How can a small helical protein hold on to a surface where nonpolar side chains lie among charged ones and exposed backbone groups? Any polar group it covers gives up water and needs a new partner. That is the problem posed by this site on large ribosomal subunit protein uL24 from Pseudomonadota. All structures and binding effects described here are computed, and none is measured.

Target sequence: MKKIRIGDEVVVIAGKDKGKRGTVTAVLNGRDRVLVTNVNMVRKHQKPNPNAGITGGIVDKEMPIHISNVGLYNPQTEKADRVGIKTLEDGRKVRFFKSNNEVVDT

Starting minibinder, 76 residues: DKEETRRLLSFAEELRELIKESKDEEDLQRKIREMLEENEQDESLKAMLQILIGMDREMVEEIVESWYEHYKELLQ

The two are predicted to dock like this:
């Protein structure tokens, strides 16, 4: 079971975007990286292509960040948190917030 | 919503085929932009396609595979 999944609300805990909050839009397992809305914005020069309706110029683009730079947002504590995995009595594995032992997806 | 999830899975499958059919990175990006124009009225598909704009081929492949696996898991 993965600790960070598509749709998770995460907080950047290190680097230039520390403190930013966003939603995970993709998980790049082969690189241990994630895409997060409005996080790790880079400027890209986009070449004009009138036939495809592309205006061109400088655009902002989210680029992947390493998973170690994010923590799962805990809505109860309103902070980034670490995630554990535990097995319920029925054999299902669930994610839980380590700060307060609450299950992530209830 | 299972119906919405199935729709998004089908779209991820369509994107996987588009990647296989593309000749190079420029061709791939052109096809993605064409799909964006065709799906301009669909906020969910528009958002997915906008993520792929400007990404290199390897990145596009990994992102689309991530979506495919995600939506497939949700239907199980």
């Amino acid at each position: 079971m993965k600790k960070i999944r598509i749709g998770d609300e995460v907080v950047v805990i290190a680097g230039k975007d520390k403190g930013k909050r966003g939603t995970v839009t993709a998980v790049l397992n082969g690189r241990d990286r994630v895409l997060v809305t409005n996080v790790n914005m880079v400027r890209k020069h986009q070449k004009p292509n009138p036939n495809a309706g592309i205006t061109g110029g400088i655009v902002d683009k989210e680029m992947p960040i390493h998973i170690s730079n994010v923590g799962l947002y805990n809505p109860q504590t309103e902070k980034a948190d670490r995630v554990g995995i535990k097995t319920l009595e029925d054999g299902r594995k669930v994610r839980f917030f380590k700060s307060n032992n609450e299950v992530v997806d209830t | 919503d299972k119906e919405e999830t199935r729709r998004l899975l089908s779209f991820a499958e369509e994107l996987r085929e588009l990647i296989k059919e593309s000749k190079d990175e420029e061709d791939l990006q052109r096809k993605i932009r064409e799909m964006l124009e065709e799906n301009e009225q669909d906020e969910s598909l528009k958002a997915m396609l906008q993520i792929l704009i400007g990404m290199d081929r390897e990145m596009v492949e990994e992102i689309v595979e991530s979506w495919y696996e995600h939506y497939k898991e949700l239907l199980q």

Each candidate carries one binder mutation and is compared with the template, the best design so far.

What does L52F do in helix 3, where Leu52 only grazes the target's Lys61?

Result: Predicted binding is far weaker, and the mutation is dropped. Phe52 also grazes Lys61, but the binder's Met55 loses its packing against target Leu35, Lys61 and Met63. The bulky ring may displace the neighbouring loop.

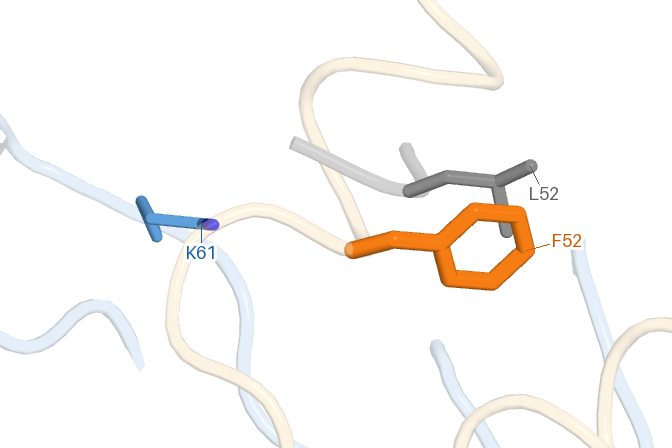
L52F is shown with the old side chain in gray, the new one in orange and target Lys61 in blue. The close-ups each come from a single predicted structure, whose polar contacts are dashed; a bond that most other predictions lack is treated as absent in the text.

Gln50 in helix 3 has a backbone hydrogen bond to target Lys61. How does Q50L fare?

Result: The prediction hardly moves, so Gln50 stays. Leucine keeps the bond, as a backbone interaction would allow.

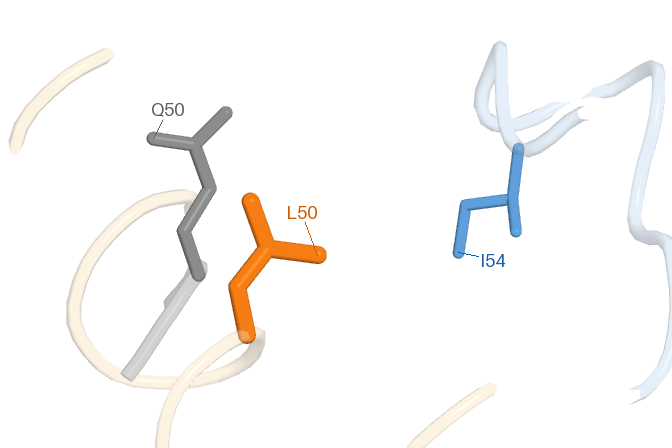
Q50L is shown beside target Ile54.

What about E14K, at a helix 1 glutamate with no lasting target contact?

Result: The candidate comes out level and is set aside. Lysine finds no partner either, which probably explains why reversing the charge matters so little.

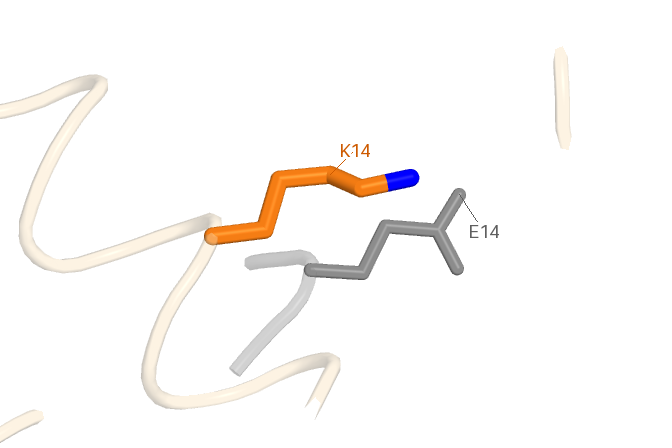
E14K is shown with no target residue near enough to draw.

Ile51 in helix 3 rests against target Thr25 and has a backbone hydrogen bond to target Lys61. What follows from I51V?

Result: The mutation is expected to hurt, and Ile51 stays. Valine keeps the bond but loses Thr25. Being one carbon smaller, it apparently cannot reach.

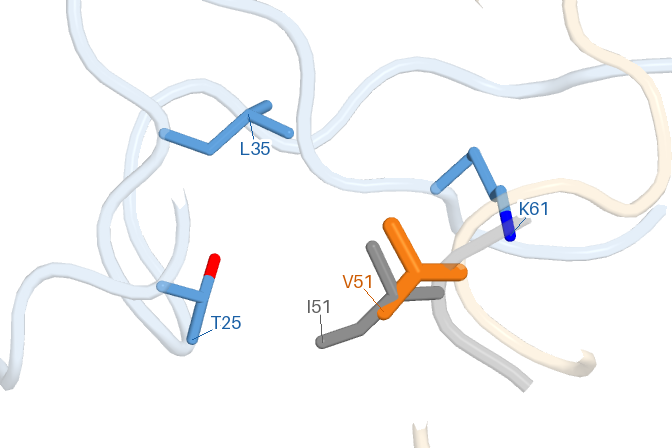
I51V is shown with target Thr25, Leu35 and Lys61.

In helix 4, Ser66 hydrogen-bonds to the backbone of target Val27. What happens with S66L?

Result: This candidate falls far behind in the prediction and is discarded. It cannot be placed reliably on the target. Leucine lacks the bonding hydroxyl and may also be too large for so close an approach.

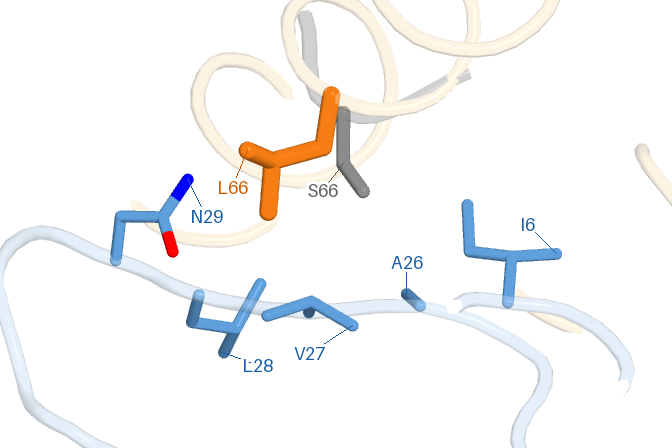
S66L is laid onto the earlier design's pose, near target Ile6, Ala26, Val27, Leu28 and Asn29.

Does L52I change anything where Leu52 brushes target Lys61?

Result: Predicted binding is about the same, and the template stands. Ile52 still brushes Lys61, while the binder's Met55 loses only its contact with target Met63. The position seems to accept an aliphatic chain of leucine's size more readily than a ring.

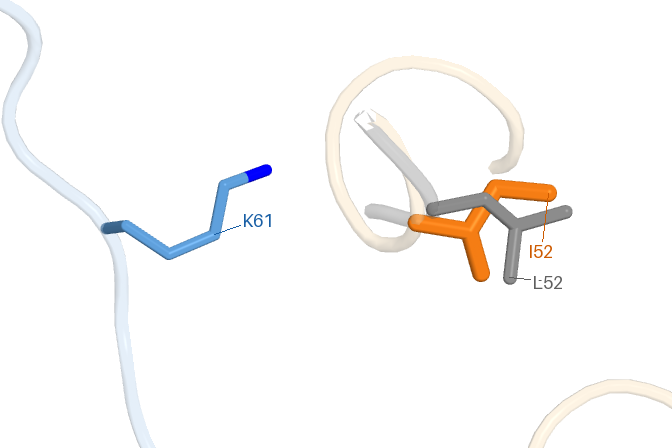
L52I is shown beside target Lys61.

Met55, in the loop between helices 3 and 4, lies against target Leu35, Lys61 and Met63. What does M55Y do?

Result: It comes out ahead in the prediction and becomes the template. Tyr55 lies against target Lys61 and Glu62 and hydrogen-bonds to the latter's backbone. The binder shifts, losing the bond from its Gln50 to target Lys61, the packing of its own Glu62 against target Arg31, and the salt bridge from its Glu73 to target Arg5. A ring that both packs and bonds appears to outweigh those losses.

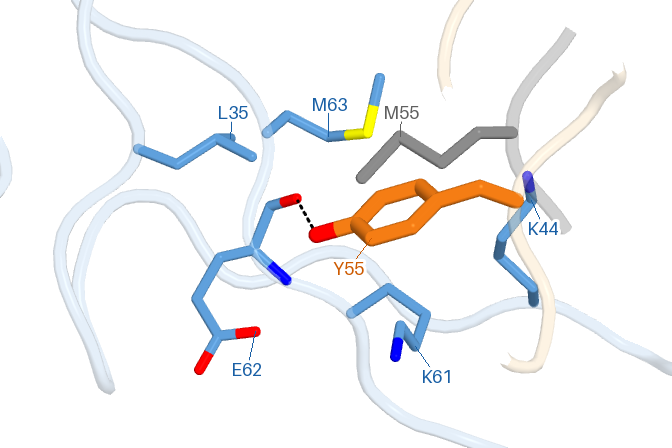
M55Y is shown with target Leu35, Lys44, Lys61, Glu62 and Met63.

In this template, Glu37 of helix 2 has no stable target partner. What is the effect of E37R?

Result: It is expected neither to help nor to hurt, and is not kept. Arginine, though longer and oppositely charged, makes no lasting contact either.

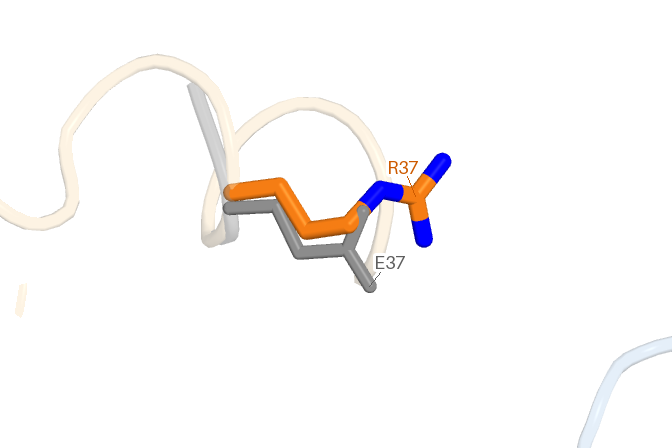
E37R is shown with no target residue within drawing range.

Glu69 in helix 4 also lacks a persistent contact. How does E69D compare?

Result: The two are about even in the prediction, so Glu69 remains. Aspartate skims target Asn29, probably too lightly to matter.

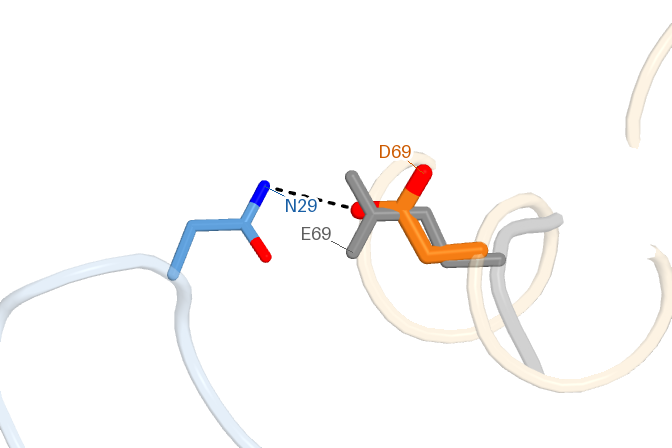
E69D is shown beside target Asn29.

Arg33 in helix 2 lightly touches target Gln46, Gly53 and Ile54. What comes of R33K?

Result: Predicted binding holds steady, and Arg33 stays. Lysine keeps the positive charge and the glancing contacts with Gln46 and Ile54, so it seems an adequate substitute.

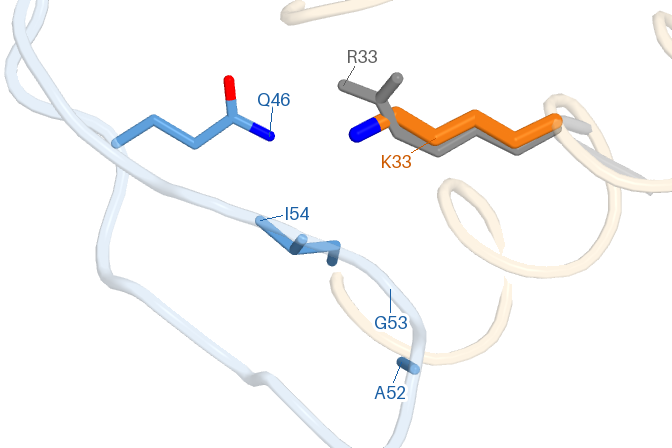
R33K is shown with target Gln46, Ala52, Gly53 and Ile54.

What does I53N do in helix 3, where Ile53 has a backbone hydrogen bond to target Lys61?

Result: The prediction is essentially unchanged, as is the template. Asparagine preserves that bond, though the binder's Gly54 loses its backbone bond to target Lys44. The side chain at 53 seems to contribute little.

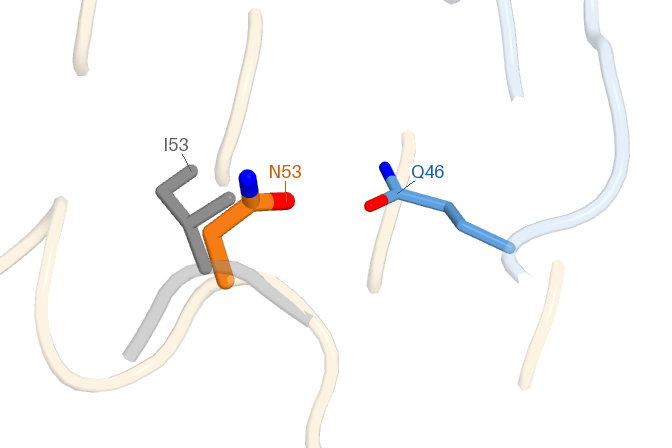
I53N is shown beside target Gln46.

Gly54 ends helix 3, with its backbone hydrogen bond to target Lys44. How does G54K fare?

Result: Predicted binding is stronger, and G54K joins M55Y in the template. Lys54 lies along target Lys61 and forms a salt bridge with target Glu62, a likely benefit of a long hydrocarbon stem with a charged tip. Elsewhere, binder Glu26 gains packing against target Asn49, and binder Arg33 against target Gly53 and Ile54, while binder Ile51 and Ile53 lose their backbone bonds to Lys61. This rearrangement may contribute too.

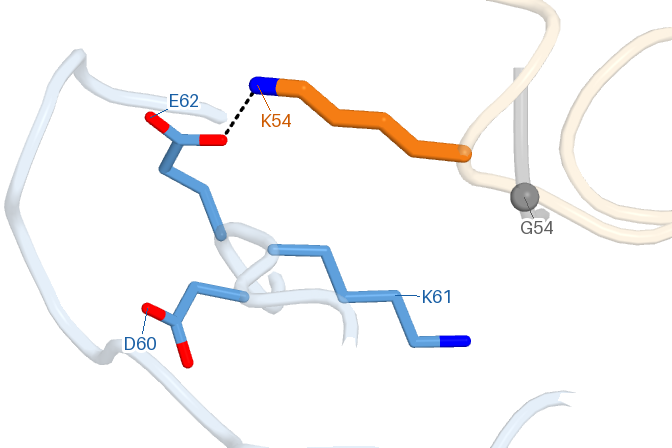
G54K is shown with target Asp60, Lys61 and Glu62.

Arg30 in helix 2 leans on target Ala52. What happens with R30H?

Result: The candidate ties in the prediction and is not carried forward. Histidine also covers Ala52, suggesting that this contact does not need arginine's charge.

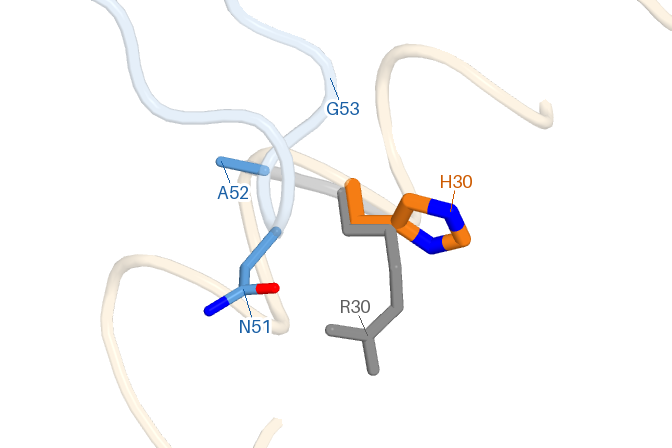
R30H is shown with target Asn51, Ala52 and Gly53.

Its neighbour Gln29 just reaches target Ala52 and Ile54. What does Q29G do?

Result: Predicted binding weakens, so Gln29 is retained. Glycine has no lasting contact, and packing is lost between binder Glu26, Arg30 and Arg33 and target Asn49, Ala52 and Gly53, respectively. Flexible glycine may loosen the helix that presents these side chains.

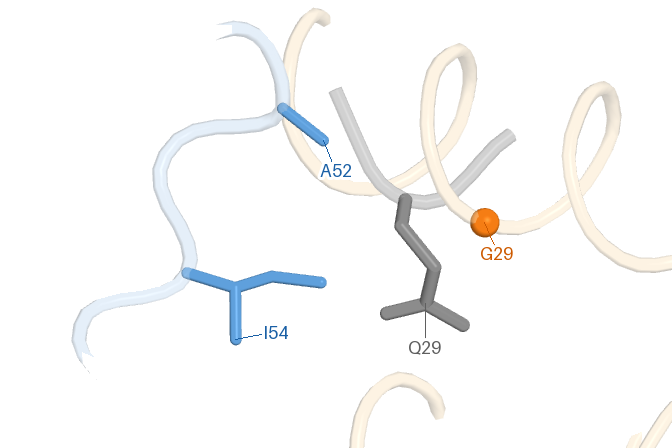
Q29G is shown with target Ala52 and Ile54.

Trp67 in helix 4 hydrogen-bonds to the backbone of target Thr25. How does W67Y compare?

Result: No real change is predicted, and Trp67 stays. Tyrosine loses the bond and only skims target Ile6 and Thr25, while the binder's Tyr55 gains packing against target Leu35, which may compensate.

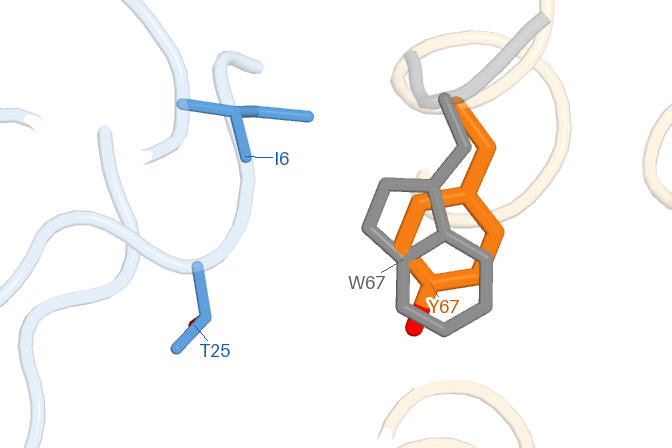
W67Y is shown with target Ile6 and Thr25.

The binder's Tyr55 rests on target Lys61 and Glu62 and bonds to the latter's backbone. What follows from Y55F?

Result: It comes out behind in the prediction, and tyrosine is kept. Phe55 sits against target Leu35 and Lys61 with no bond to Glu62, and binder Ser66 loses its packing against target Ala26. Since only the hydroxyl is removed, its hydrogen bond is a likely source of tyrosine's advantage over both phenylalanine and methionine.

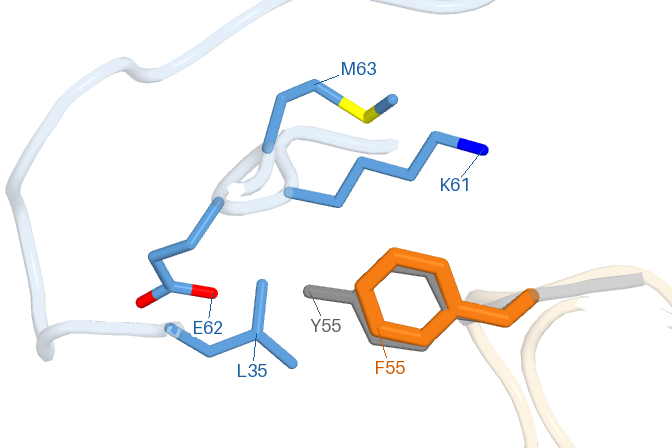
Y55F is shown with target Leu35, Lys61, Glu62 and Met63.

What about R30Y, where the binder's Arg30 meets target Ala52?

Result: Predicted binding is much the same, so Arg30 remains. Tyrosine keeps the packing and adds a hydrogen bond between its backbone and that of Ala52, but binder Glu26 no longer packs against target Asn49. The gain and loss may cancel.

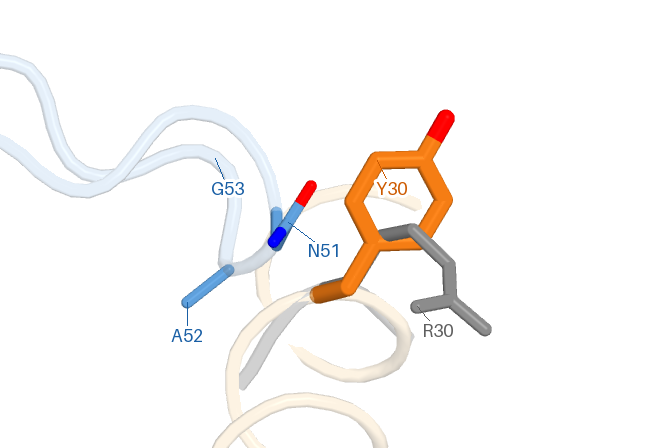
R30Y is shown with target Asn51, Ala52 and Gly53.

Ile63 in helix 4 sits against target Ala26 and Leu35. What is the effect of I63D?

Result: The mutation is expected to hurt greatly and is dropped. No dependable bound arrangement emerges. Aspartate would put a charge against a nonpolar patch, probably sacrificing both packing and hydration.

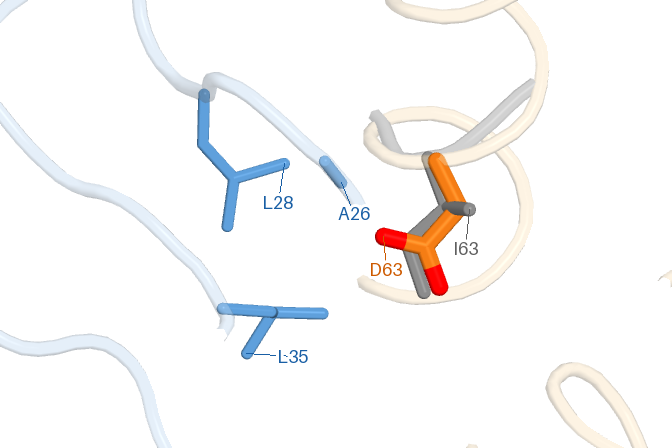
I63D is laid onto the earlier design's pose, near target Ala26, Leu28 and Leu35.

The best design overall carries M55Y and G54K. It comes out far ahead of the start in the prediction, and its interface is modelled with confidence.

Final sequence: DKEETRRLLSFAEELRELIKESKDEEDLQRKIREMLEENEQDESLKAMLQILIKYDREMVEEIVESWYEHYKELLQ

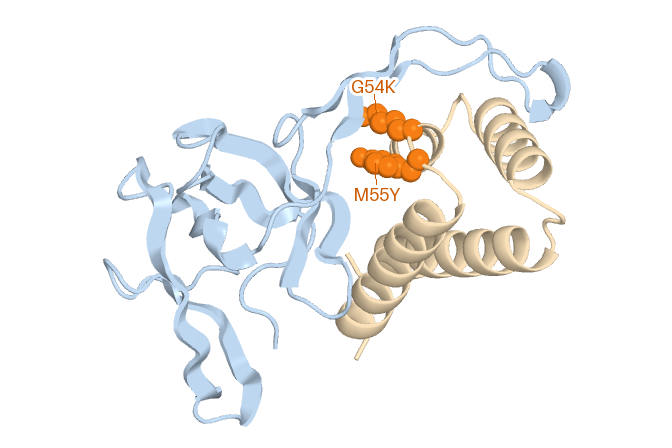
The final complex is shown with the target in pale blue, the binder in pale orange and the side chains that differ from the start as orange spheres.

What does this target want from a binder? The predictions favor lysine at 54 and tyrosine at 55, which rest on target Lys61 and engage both the charge and the backbone of target Glu62. They also favor isoleucine's reach at 51 toward target Thr25, a nonpolar side chain at 63 against target Ala26 and Leu35, and a small hydrogen-bonding one at 66 for the backbone of target Val27. A helix-friendly residue at 29 appears to support the contacts with the target's Asn49 to Ile54 stretch.

Binder positions 14, 30, 33, 37, 50, 53, 67 and 69 tolerate the mutations tried, without predicted gain. The predictions argue against glycine at 29, a shorter chain at 51, an aromatic ring at 52, loss of the hydroxyl at 55, a negative charge at 63 and nonpolar bulk at 66.